# Changing a nanobody against a TonB family protein

The target is a TonB family protein from Accumulibacter sp., possibly a single domain of it: MYGGAAAREVDAADSRSGAATPGTAISADDLRQYRVDLAIASRRFKRYPVLARERGWEGRVEVAVTVSAWQPRPQLSLFRSSGHAALDQQAVAMLEQASASTALPAGLKGRDFRLLLPVDFMLDDDR

The starting binder is a nanobody (VHH) of 113 residues: DVQLVESGGGLVQPGGSLRLSCAASESIFRFGTMAWYRQGPGEQRELVAVIFSGGNTSYADSVKGRFTISRDNAKNMVYLLMSNLRPEDTAVYYCNRGGFEPWGQGTQVTVSS

In silico complex, binder last:
């Protein structure tokens, strides 16, 4: 099980590639719940960077959340850029903060998996 | 107790190079993402470069191709290699974990002939 962080990208509807037995399969419900928990927790950390607002920058950032059984914390990284470094940095930073305060569901502890979470920066939505 | 220490700034001529260093406490570094910001006189602090826990990076358009961010996770160090410096790069440079407190004192970079 350990020795690498090779986890296939997984949406809530997908199962991990290479999962062979019922006892090792990751629950789609647990993944969906974790994604929701992270999204909810991240709201209070979302900040529109001042220069990005002044310059009218908008976009979607896709953030990868990688969980490895051998690491104590999820790793968060940029999967798809918005085209603006300030937005990319803020999106990853807010989910890093959220992950520190969001518990893994019991069914995901000790498992390897990867989630993609979108973060949208739209000037009409940041009130 | 100091948790972020920037260093390596100085006076340099246009076209020159500098390497900035950031020593961060484990409590700051543990979030994974680290970044360099800068603030010129009378300006707001702006993101210059970011390095994520997975190692990928992103740069402000004004510095792409001239600046390189890197990290040494074993030492909790982040670096900014600045090359082909221009007068508009003059600023106090700060490292940070994504725009959140705490901020260090920064390190002054002055590009002037």
């Amino acid at each position: 099980m350990y020795g690498g962080a090779a986890a296939r990208e997984v949406d809530a509807a997908d199962s991990r590639s290479g999962a062979a037995t019922p006892g090792t399969a990751i629950s789609a419900d647990d993944l969906r719940q974790y994604r929701v928990d992270l999204a909810i927790a991240s709201r209070r950390f979302k900040r529109y960077p001042v220069l990005a607002r002044e310059r009218g920058w908008e976009g979607r950032v896709e953030v990868a959340v990688t969980v490895s059984a051998w690491q104590p914390r999820p790793q968060l990284s940029l999967f798809r850029s918005s085209g603006h470094a300030a937005l990319d940095q803020q999106a990853v930073a807010m989910l890093e903060q959220a992950s520190a305060s969001t518990a893994l569901p019991a069914g995901l502890k000790g498992r390897d998996f990867r989630l993609l979470l979108p973060v949208d920066f739209m000037l009409d939505d940041d009130r | 107790d100091v948790q972020l220490v920037e260093s390596g700034g100085g006076l340099v001529q246009p076209g020159g190079s500098l390497r900035l260093s950031c020593a961060a406490s484990e409590s700051i570094f543990r979030f994974g993402t680290m970044a360099w910001y800068r603030q010129g006189p009378g300006e707001q602090r702006e993101l210059v470069a970011v390095i994520f826990s997975g190692g990928n990076t992103s740069y402000a358009d004004s510095v792409k191709g001239r600046f390189t961010i890197s990290r040494d996770n074993a030492k909790n160090m982040v670096y900014l290699l600045m090359s082909n410096l221009r007068p508009e790069d003059t600023a106090v440079y700060y490292c940070n974990r994504g725009g959140f407190e705490p901020w260090g004192q920064g390190t002054q970079v002055t590009v002037s002939s």

The site combines a helical surface, including target A85, A86, D88, Q89, V92, A93, E96 and Q97, with a strand running from target Q75 to L78. Target V50, L51 and E54 form another helical patch, and target Q71 lies in a loop. Numbering is sequential along each chain and follows no antibody scheme.

At the start, the binder's CDR2 lies against the strand, with its F52 reaching across to target D88, Q89 and V92. CDR1 meets target E96, CDR3 meets target Q89 and Q97, and framework residues Y37 and L47 also converge on target Q89. Every structure and binding effect here is computed, and none is measured. Each round changes the best design so far, called the incumbent.

1. F100->R replaces a CDR3 ring that rests against target Q97. With this change, the binder likely ranks far below the incumbent. No reliable binding pose emerges, so there are no new contacts to read. A flat, nonpolar ring may cover the glutamine better than a flexible, charged chain does.

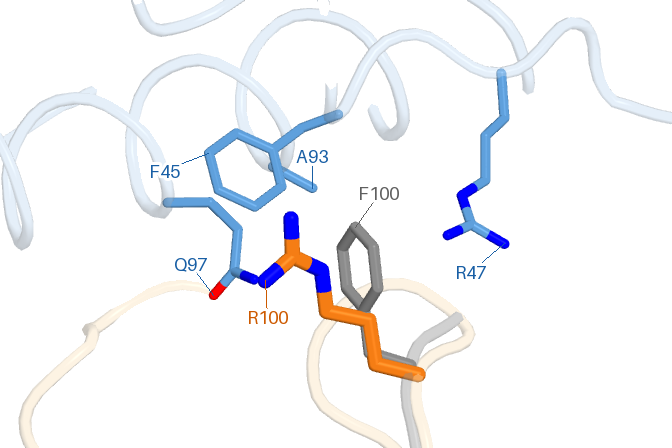
F100->R is overlaid on the earlier pose, with the old side chain gray, the new one orange, and target F45, R47, A93 and Q97 blue. Only one of the repeated predictions is pictured each time, with dashes for its possible hydrogen bonds; the discussion ignores those that don't recur across predictions.

2. F31->H + S53->N + S58->F alters two loops. In CDR1, F31 grazes target E96; in CDR2, S53 hydrogen-bonds to the backbone of target L76 and S58 sits against target A85. Introduced together, the changes are a large predicted setback for binding. The variant cannot be placed with confidence. Enlarging both serines could crowd CDR2, but no single change can be blamed.

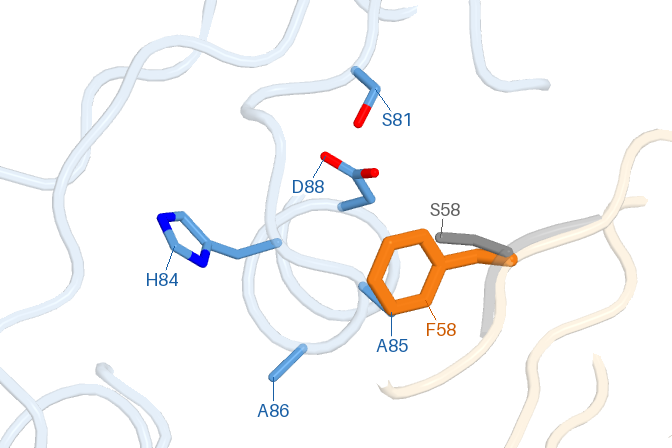
S58->F is overlaid on the earlier pose near target H84, A85 and D88.

3. G99->H adds a side chain in CDR3, where glycine only brushes target Q89. The predicted affinity exceeds that of the incumbent, and H99 is carried forward. The histidine lies against target A93 and Q97, so its ring probably helps by covering helical surface that glycine leaves bare.

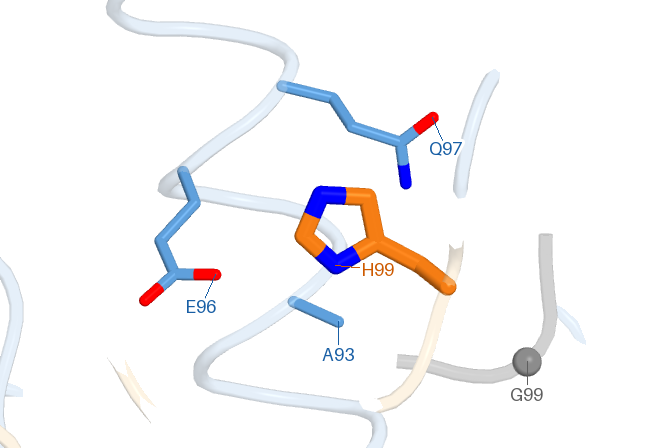
G99->H is shown with target A93, E96 and Q97.

4. V50->R + S53->D + Y59->F falls within CDR2. Binder V50 contacts target Q89, S53 bonds to the backbone of target L76, and Y59 skims target A85. In this variant, the modelled interaction is greatly weakened, with no dependable pose. Burying new charges at positions 50 and 53 could be costly, though their effects are not separated.

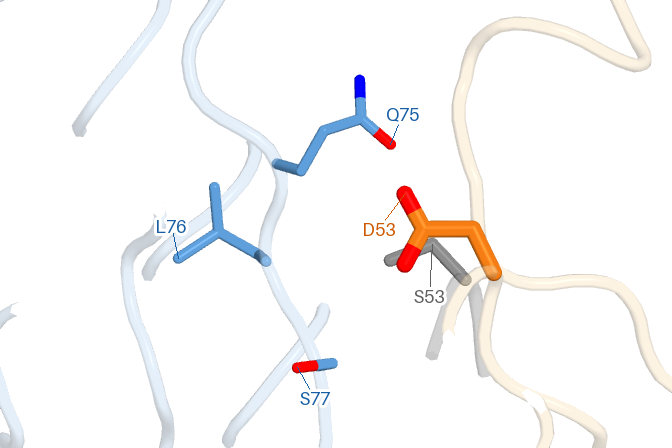
S53->D is overlaid on the earlier pose beside target Q75, L76 and S77.

5. F31->L swaps an aromatic side chain for an aliphatic one in CDR1, where the incumbent's F31 leans on target Q71. Against the target, this makes for an essentially unchanged binder in the prediction, and F31 stays. Leucine only grazes target E96, which suggests that the ring's contact with the target loop contributes little.

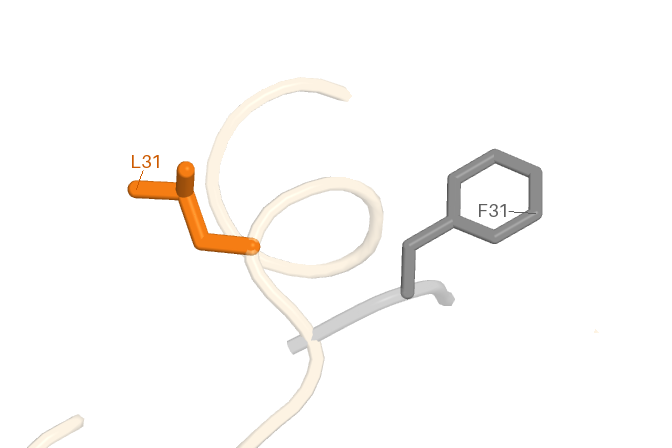
F31->L is shown with the old binder overlaid on the new pose and no target residue close enough to draw.

6. H99->E puts an acid in place of the CDR3 ring covering target A93 and Q97. With this change, the binder likely ranks below the incumbent. Glutamate holds no lasting contact with the target. Lost packing is a plausible cause, perhaps compounded by repulsion from target E96.

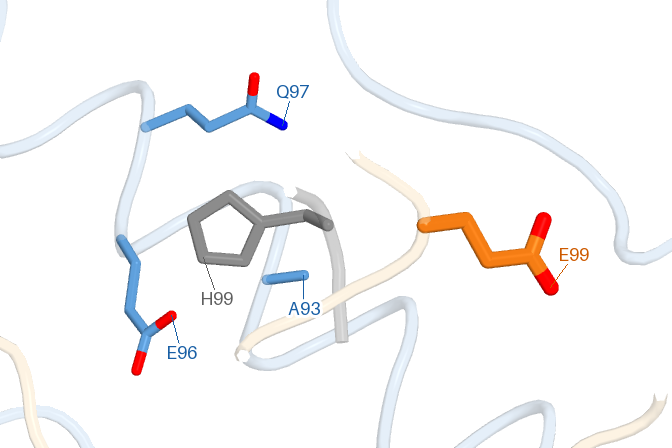
H99->E is shown with target A93, E96 and Q97.

7. I28->V + N56->Y + Y59->R spans CDR1 and CDR2. I28 has no persistent target contact, N56 hydrogen-bonds to the backbone of target L78, and Y59 lightly meets target A85. Introduced into this binder, the set is a major computed setback for binding. No trustworthy pose results. Tyrosine may be too bulky beside the strand, but the other changes could also matter.

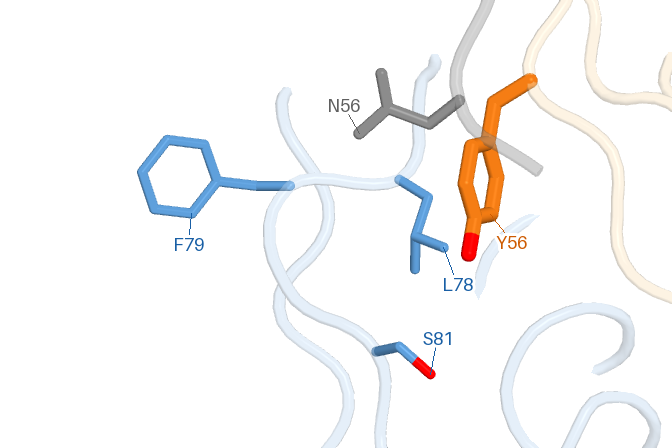
N56->Y is shown with target L78, F79 and S81.

8. S58->N enlarges a CDR2 serine that touches target A85 and now hydrogen-bonds to target D88. The expected affinity trails far behind that of the incumbent, and the binder's placement becomes uncertain. Asparagine can also form hydrogen bonds, so the likelier difficulty is fitting its larger amide against the helix.

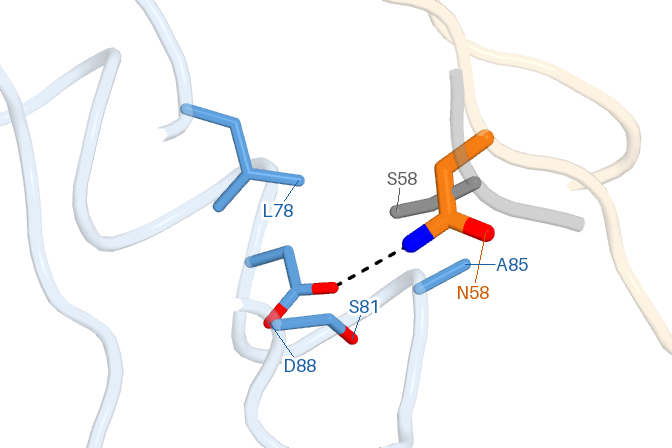
S58->N is shown with target L78, S81, A85 and D88.

9. V50->I adds a methylene group to the CDR2 valine resting on target Q89. In this variant, the predicted interaction is sharply weakened, and no convincing pose is found. Both residues are nonpolar and branched, so the result suggests that there is very little spare room here.

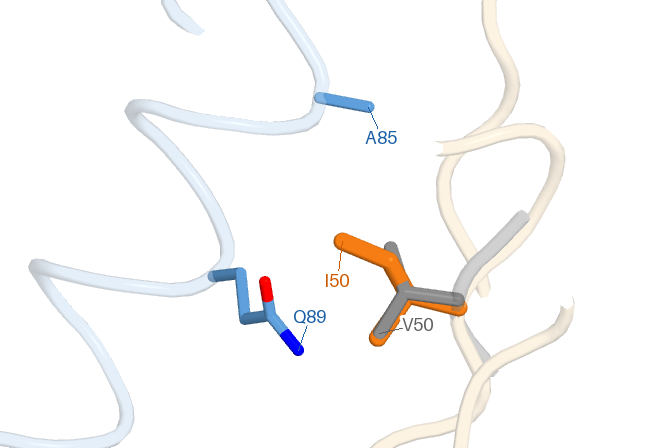
Binder V50->I is shown with target A85 and Q89.

10. S53->R exchanges the CDR2 hydroxyl that bonds to the backbone of target L76 for a long, positive side chain. Against the target, this is predicted to make a far worse binder, with no clear pose. Serine can reach a backbone at close range, whereas arginine probably cannot fit without pushing the loop away.

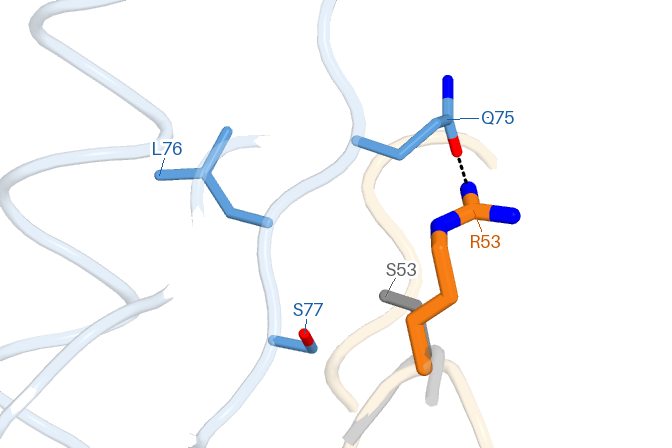
S53->R is shown with target Q75, L76 and S77.

11. T33->L replaces the CDR1 threonine that hydrogen-bonds to target E96. With this change, the binder likely ranks far below the incumbent. Its position on the target is unresolved. Leucine has no hydroxyl and would presumably set nonpolar bulk beside a carboxylate that needs a polar partner.

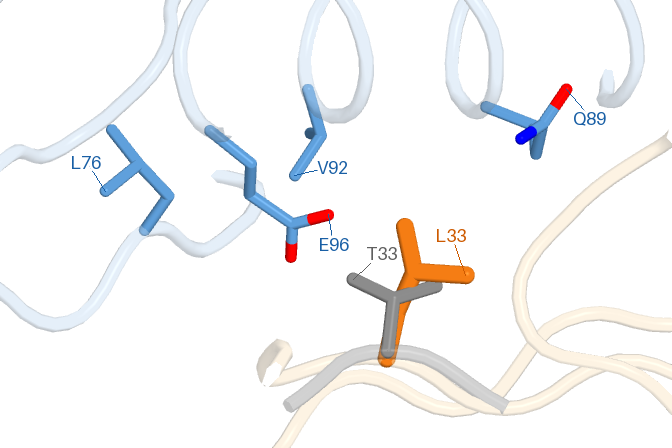
T33->L is overlaid on the earlier pose near target L76, Q89, V92 and E96.

12. G32->W places an indole ring in CDR1, where glycine makes only glancing contact with target E96. Introduced into this binder, it is a severe predicted setback for binding, leaving no reliable pose. The ring may not fit, or the loop may depend on glycine's backbone freedom to position neighboring T33.

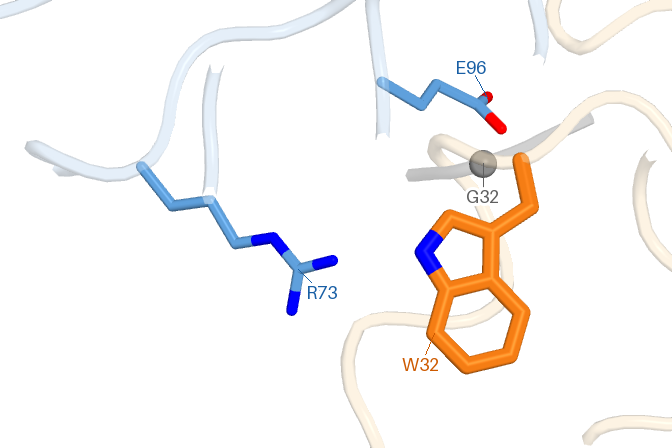
G32->W is shown with target R73 and E96.

13. N56->S shortens the CDR2 residue that hydrogen-bonds to the backbone of target L78. The computed affinity exceeds that of the incumbent, so S56 joins H99. Serine keeps the bond and also nestles against target L78, while binder G54 gains a backbone-to-backbone hydrogen bond with target L76. Binder L47 loses its contact with target A86, as does binder V50 with target Q89. The shorter side chain seems to let CDR2 settle closer to the strand, outweighing those losses.

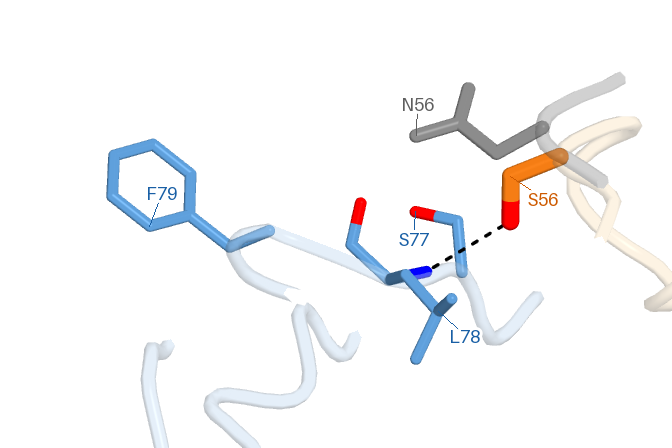
N56->S is shown with target S77, L78 and F79.

14. A35->Y + S58->D + R97->H changes one residue in each CDR. A35 brushes target Q89, S58 lies against target A85 and D88 and hydrogen-bonds to the latter, and R97 forms a salt bridge with target E96. In this variant, the modelled interaction is much weaker, and no pose can be trusted. Added bulk at 35, an acid facing target D88 and removal of the salt bridge are all possible causes.

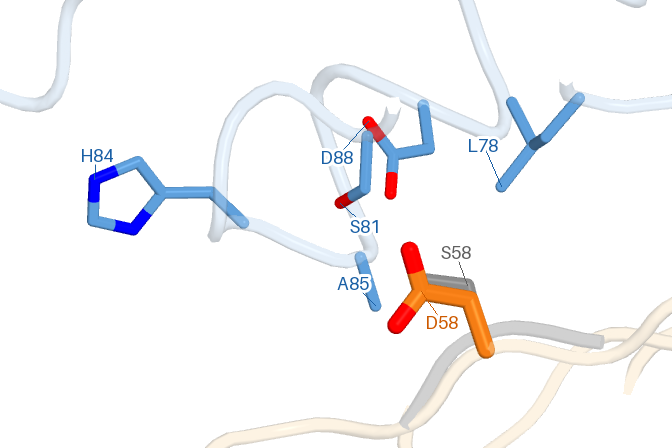
S58->D is overlaid on the earlier pose near target S81, A85 and D88.

15. F31->V + S53->K + S56->G involves CDR1 and CDR2. F31 now rests on target R73, S53 bonds to the backbone of target L76, and S56 both bonds to and lies against target L78. The combination makes for a far worse binder in the prediction, without a settled pose. Lysine at 53 resembles the arginine of round 10 and may be enough to explain this, although it is not tested alone.

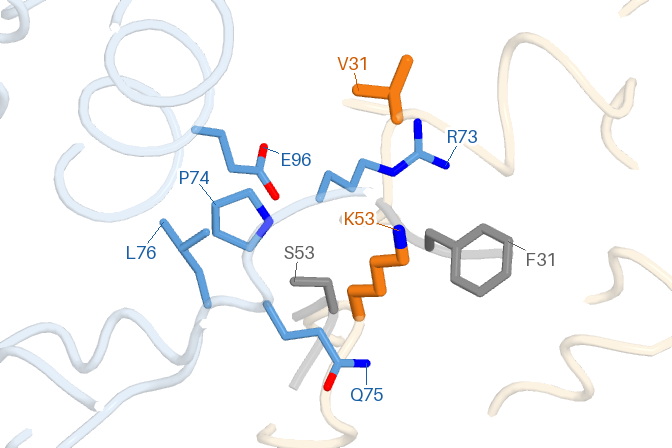
S53->K + F31->V is overlaid on the earlier pose near target R73, Q75, L76 and E96.

16. G54->D gives an acidic side chain to the CDR2 glycine whose backbone pairs with that of target L76. With this change, the binder likely ranks far beneath the incumbent. No credible pose remains. Glycine may permit a turn shape, or a close approach to the strand, that aspartate hinders.

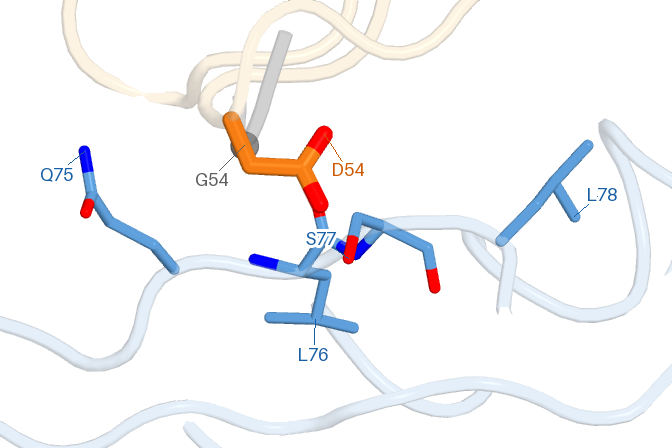
G54->D is overlaid on the earlier pose beside target Q75, L76, S77 and L78.

17. R30->S + G55->D + S58->G alters CDR1 and CDR2. Neither R30 nor G55 has a stable target contact, while S58 touches target A85 and D88 and hydrogen-bonds to the latter. Introduced together, the changes are a predicted improvement for binding, and all three are carried forward. S30 grazes target Q75, G58 grazes target A85, and D55 has no steady partner. Elsewhere, binder F31, Q44 and E46 gain packing against target Q75, V50 and L51, respectively, while binder S53, G54 and S56 lose their hydrogen bonds to the strand backbone. Removing the side chain at 58 may let the binder reseat itself, but the contacts do not clearly explain the gain, and no change can take sole credit.

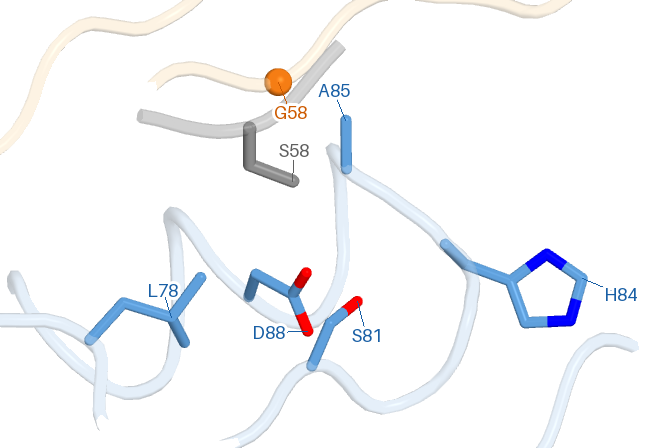
S58->G is shown with target L78, S81, H84, A85 and D88.

18. S56->G + G98->W + F100->R changes residues that now make only faint contacts: S56 in CDR2 with target L78, and G98 and F100 in CDR3 with target Q89 and Q97, respectively. The predicted affinity falls far short of the incumbent's, and the pose is undetermined. Tryptophan could collide with the helix around target Q89, though the accompanying changes may share the blame.

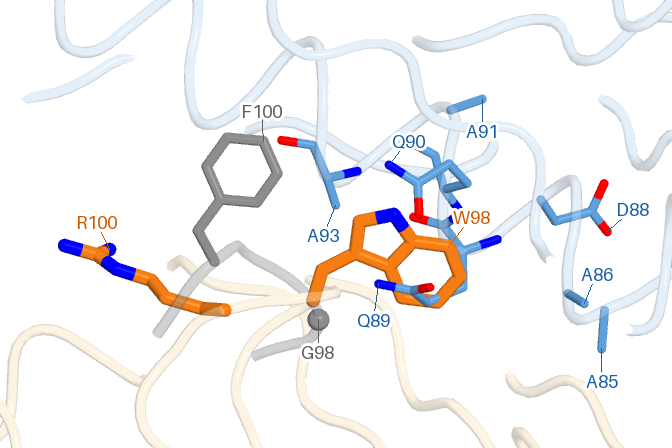
G98->W + F100->R is overlaid on the earlier pose near target A86, Q89, Q90 and A93.

19. F100->R is made alone in the current incumbent, whose CDR3 phenylalanine just skims target Q97. In this variant, the computed interaction is weakened, and F100 stays. Arginine lies against target Q97, and binder H99 gains packing and a hydrogen bond with target R47. These added contacts do not explain the decline. As in round 1, the ring may suit the loop better, or a positive charge may be unwelcome near target R47.

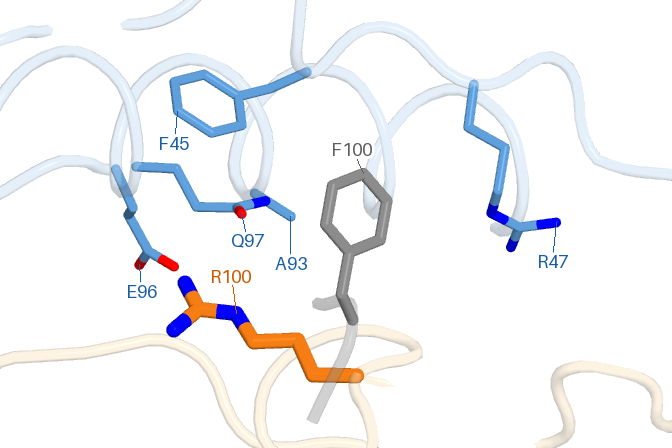
F100->R is shown with target F45, R47, A93, E96 and Q97.

The best design overall comes from round 17 and carries R30->S + G55->D + N56->S + S58->G + G99->H: DVQLVESGGGLVQPGGSLRLSCAASESIFSFGTMAWYRQGPGEQRELVAVIFSGDSTGYADSVKGRFTISRDNAKNMVYLLMSNLRPEDTAVYYCNRGHFEPWGQGTQVTVSS

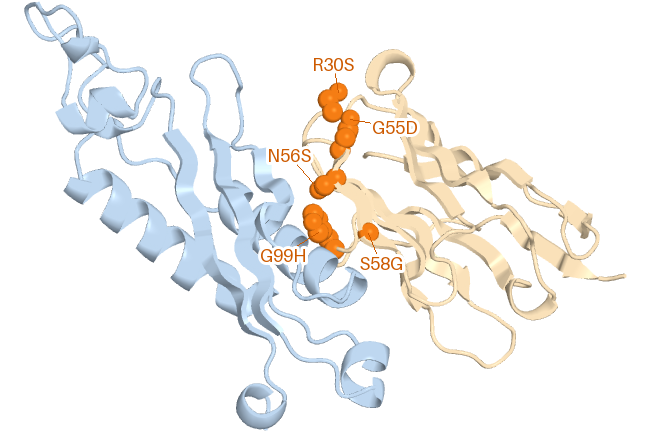
The whole final complex is shown with the target pale blue, the binder pale orange, and side chains that differ from the start as orange spheres.

This design is predicted to bind far better than the starting nanobody, and its interface is modelled with confidence. At the center, binder Y37 hydrogen-bonds to target Q89, while binder L47, V50 and F52 pack around that same glutamine. L47 also covers target A85 and A86, and F52 reaches target L78, D88 and V92. To one side, binder Q44 and E46 rest on target V50 and L51. Of these binder positions only 50 is varied, and there the predictions favor valine even over isoleucine.

Around target E96, the predictions favor hydrogen-bonding partners and rings that cover the helix. Binder T33 supplies a hydroxyl, and H99 lies over target A93 and Q97 while also bonding to target E96 in the final model. Phenylalanine is preferred to arginine at binder position 100. Position 31 appears more forgiving, since leucine does about as well as phenylalanine where it is tried.

Around F52 in CDR2, the predictions favor small residues: serine at 53, which ends up bonding to target Q75, glycine at 54, serine at 56, and serine or glycine at 58, the glycine being supported only alongside S30 and D55. They argue against added bulk at binder positions 32, 50, 53, 54 and 58, leucine in place of the hydroxyl-bearing T33, and an acid at 99 beside target E96.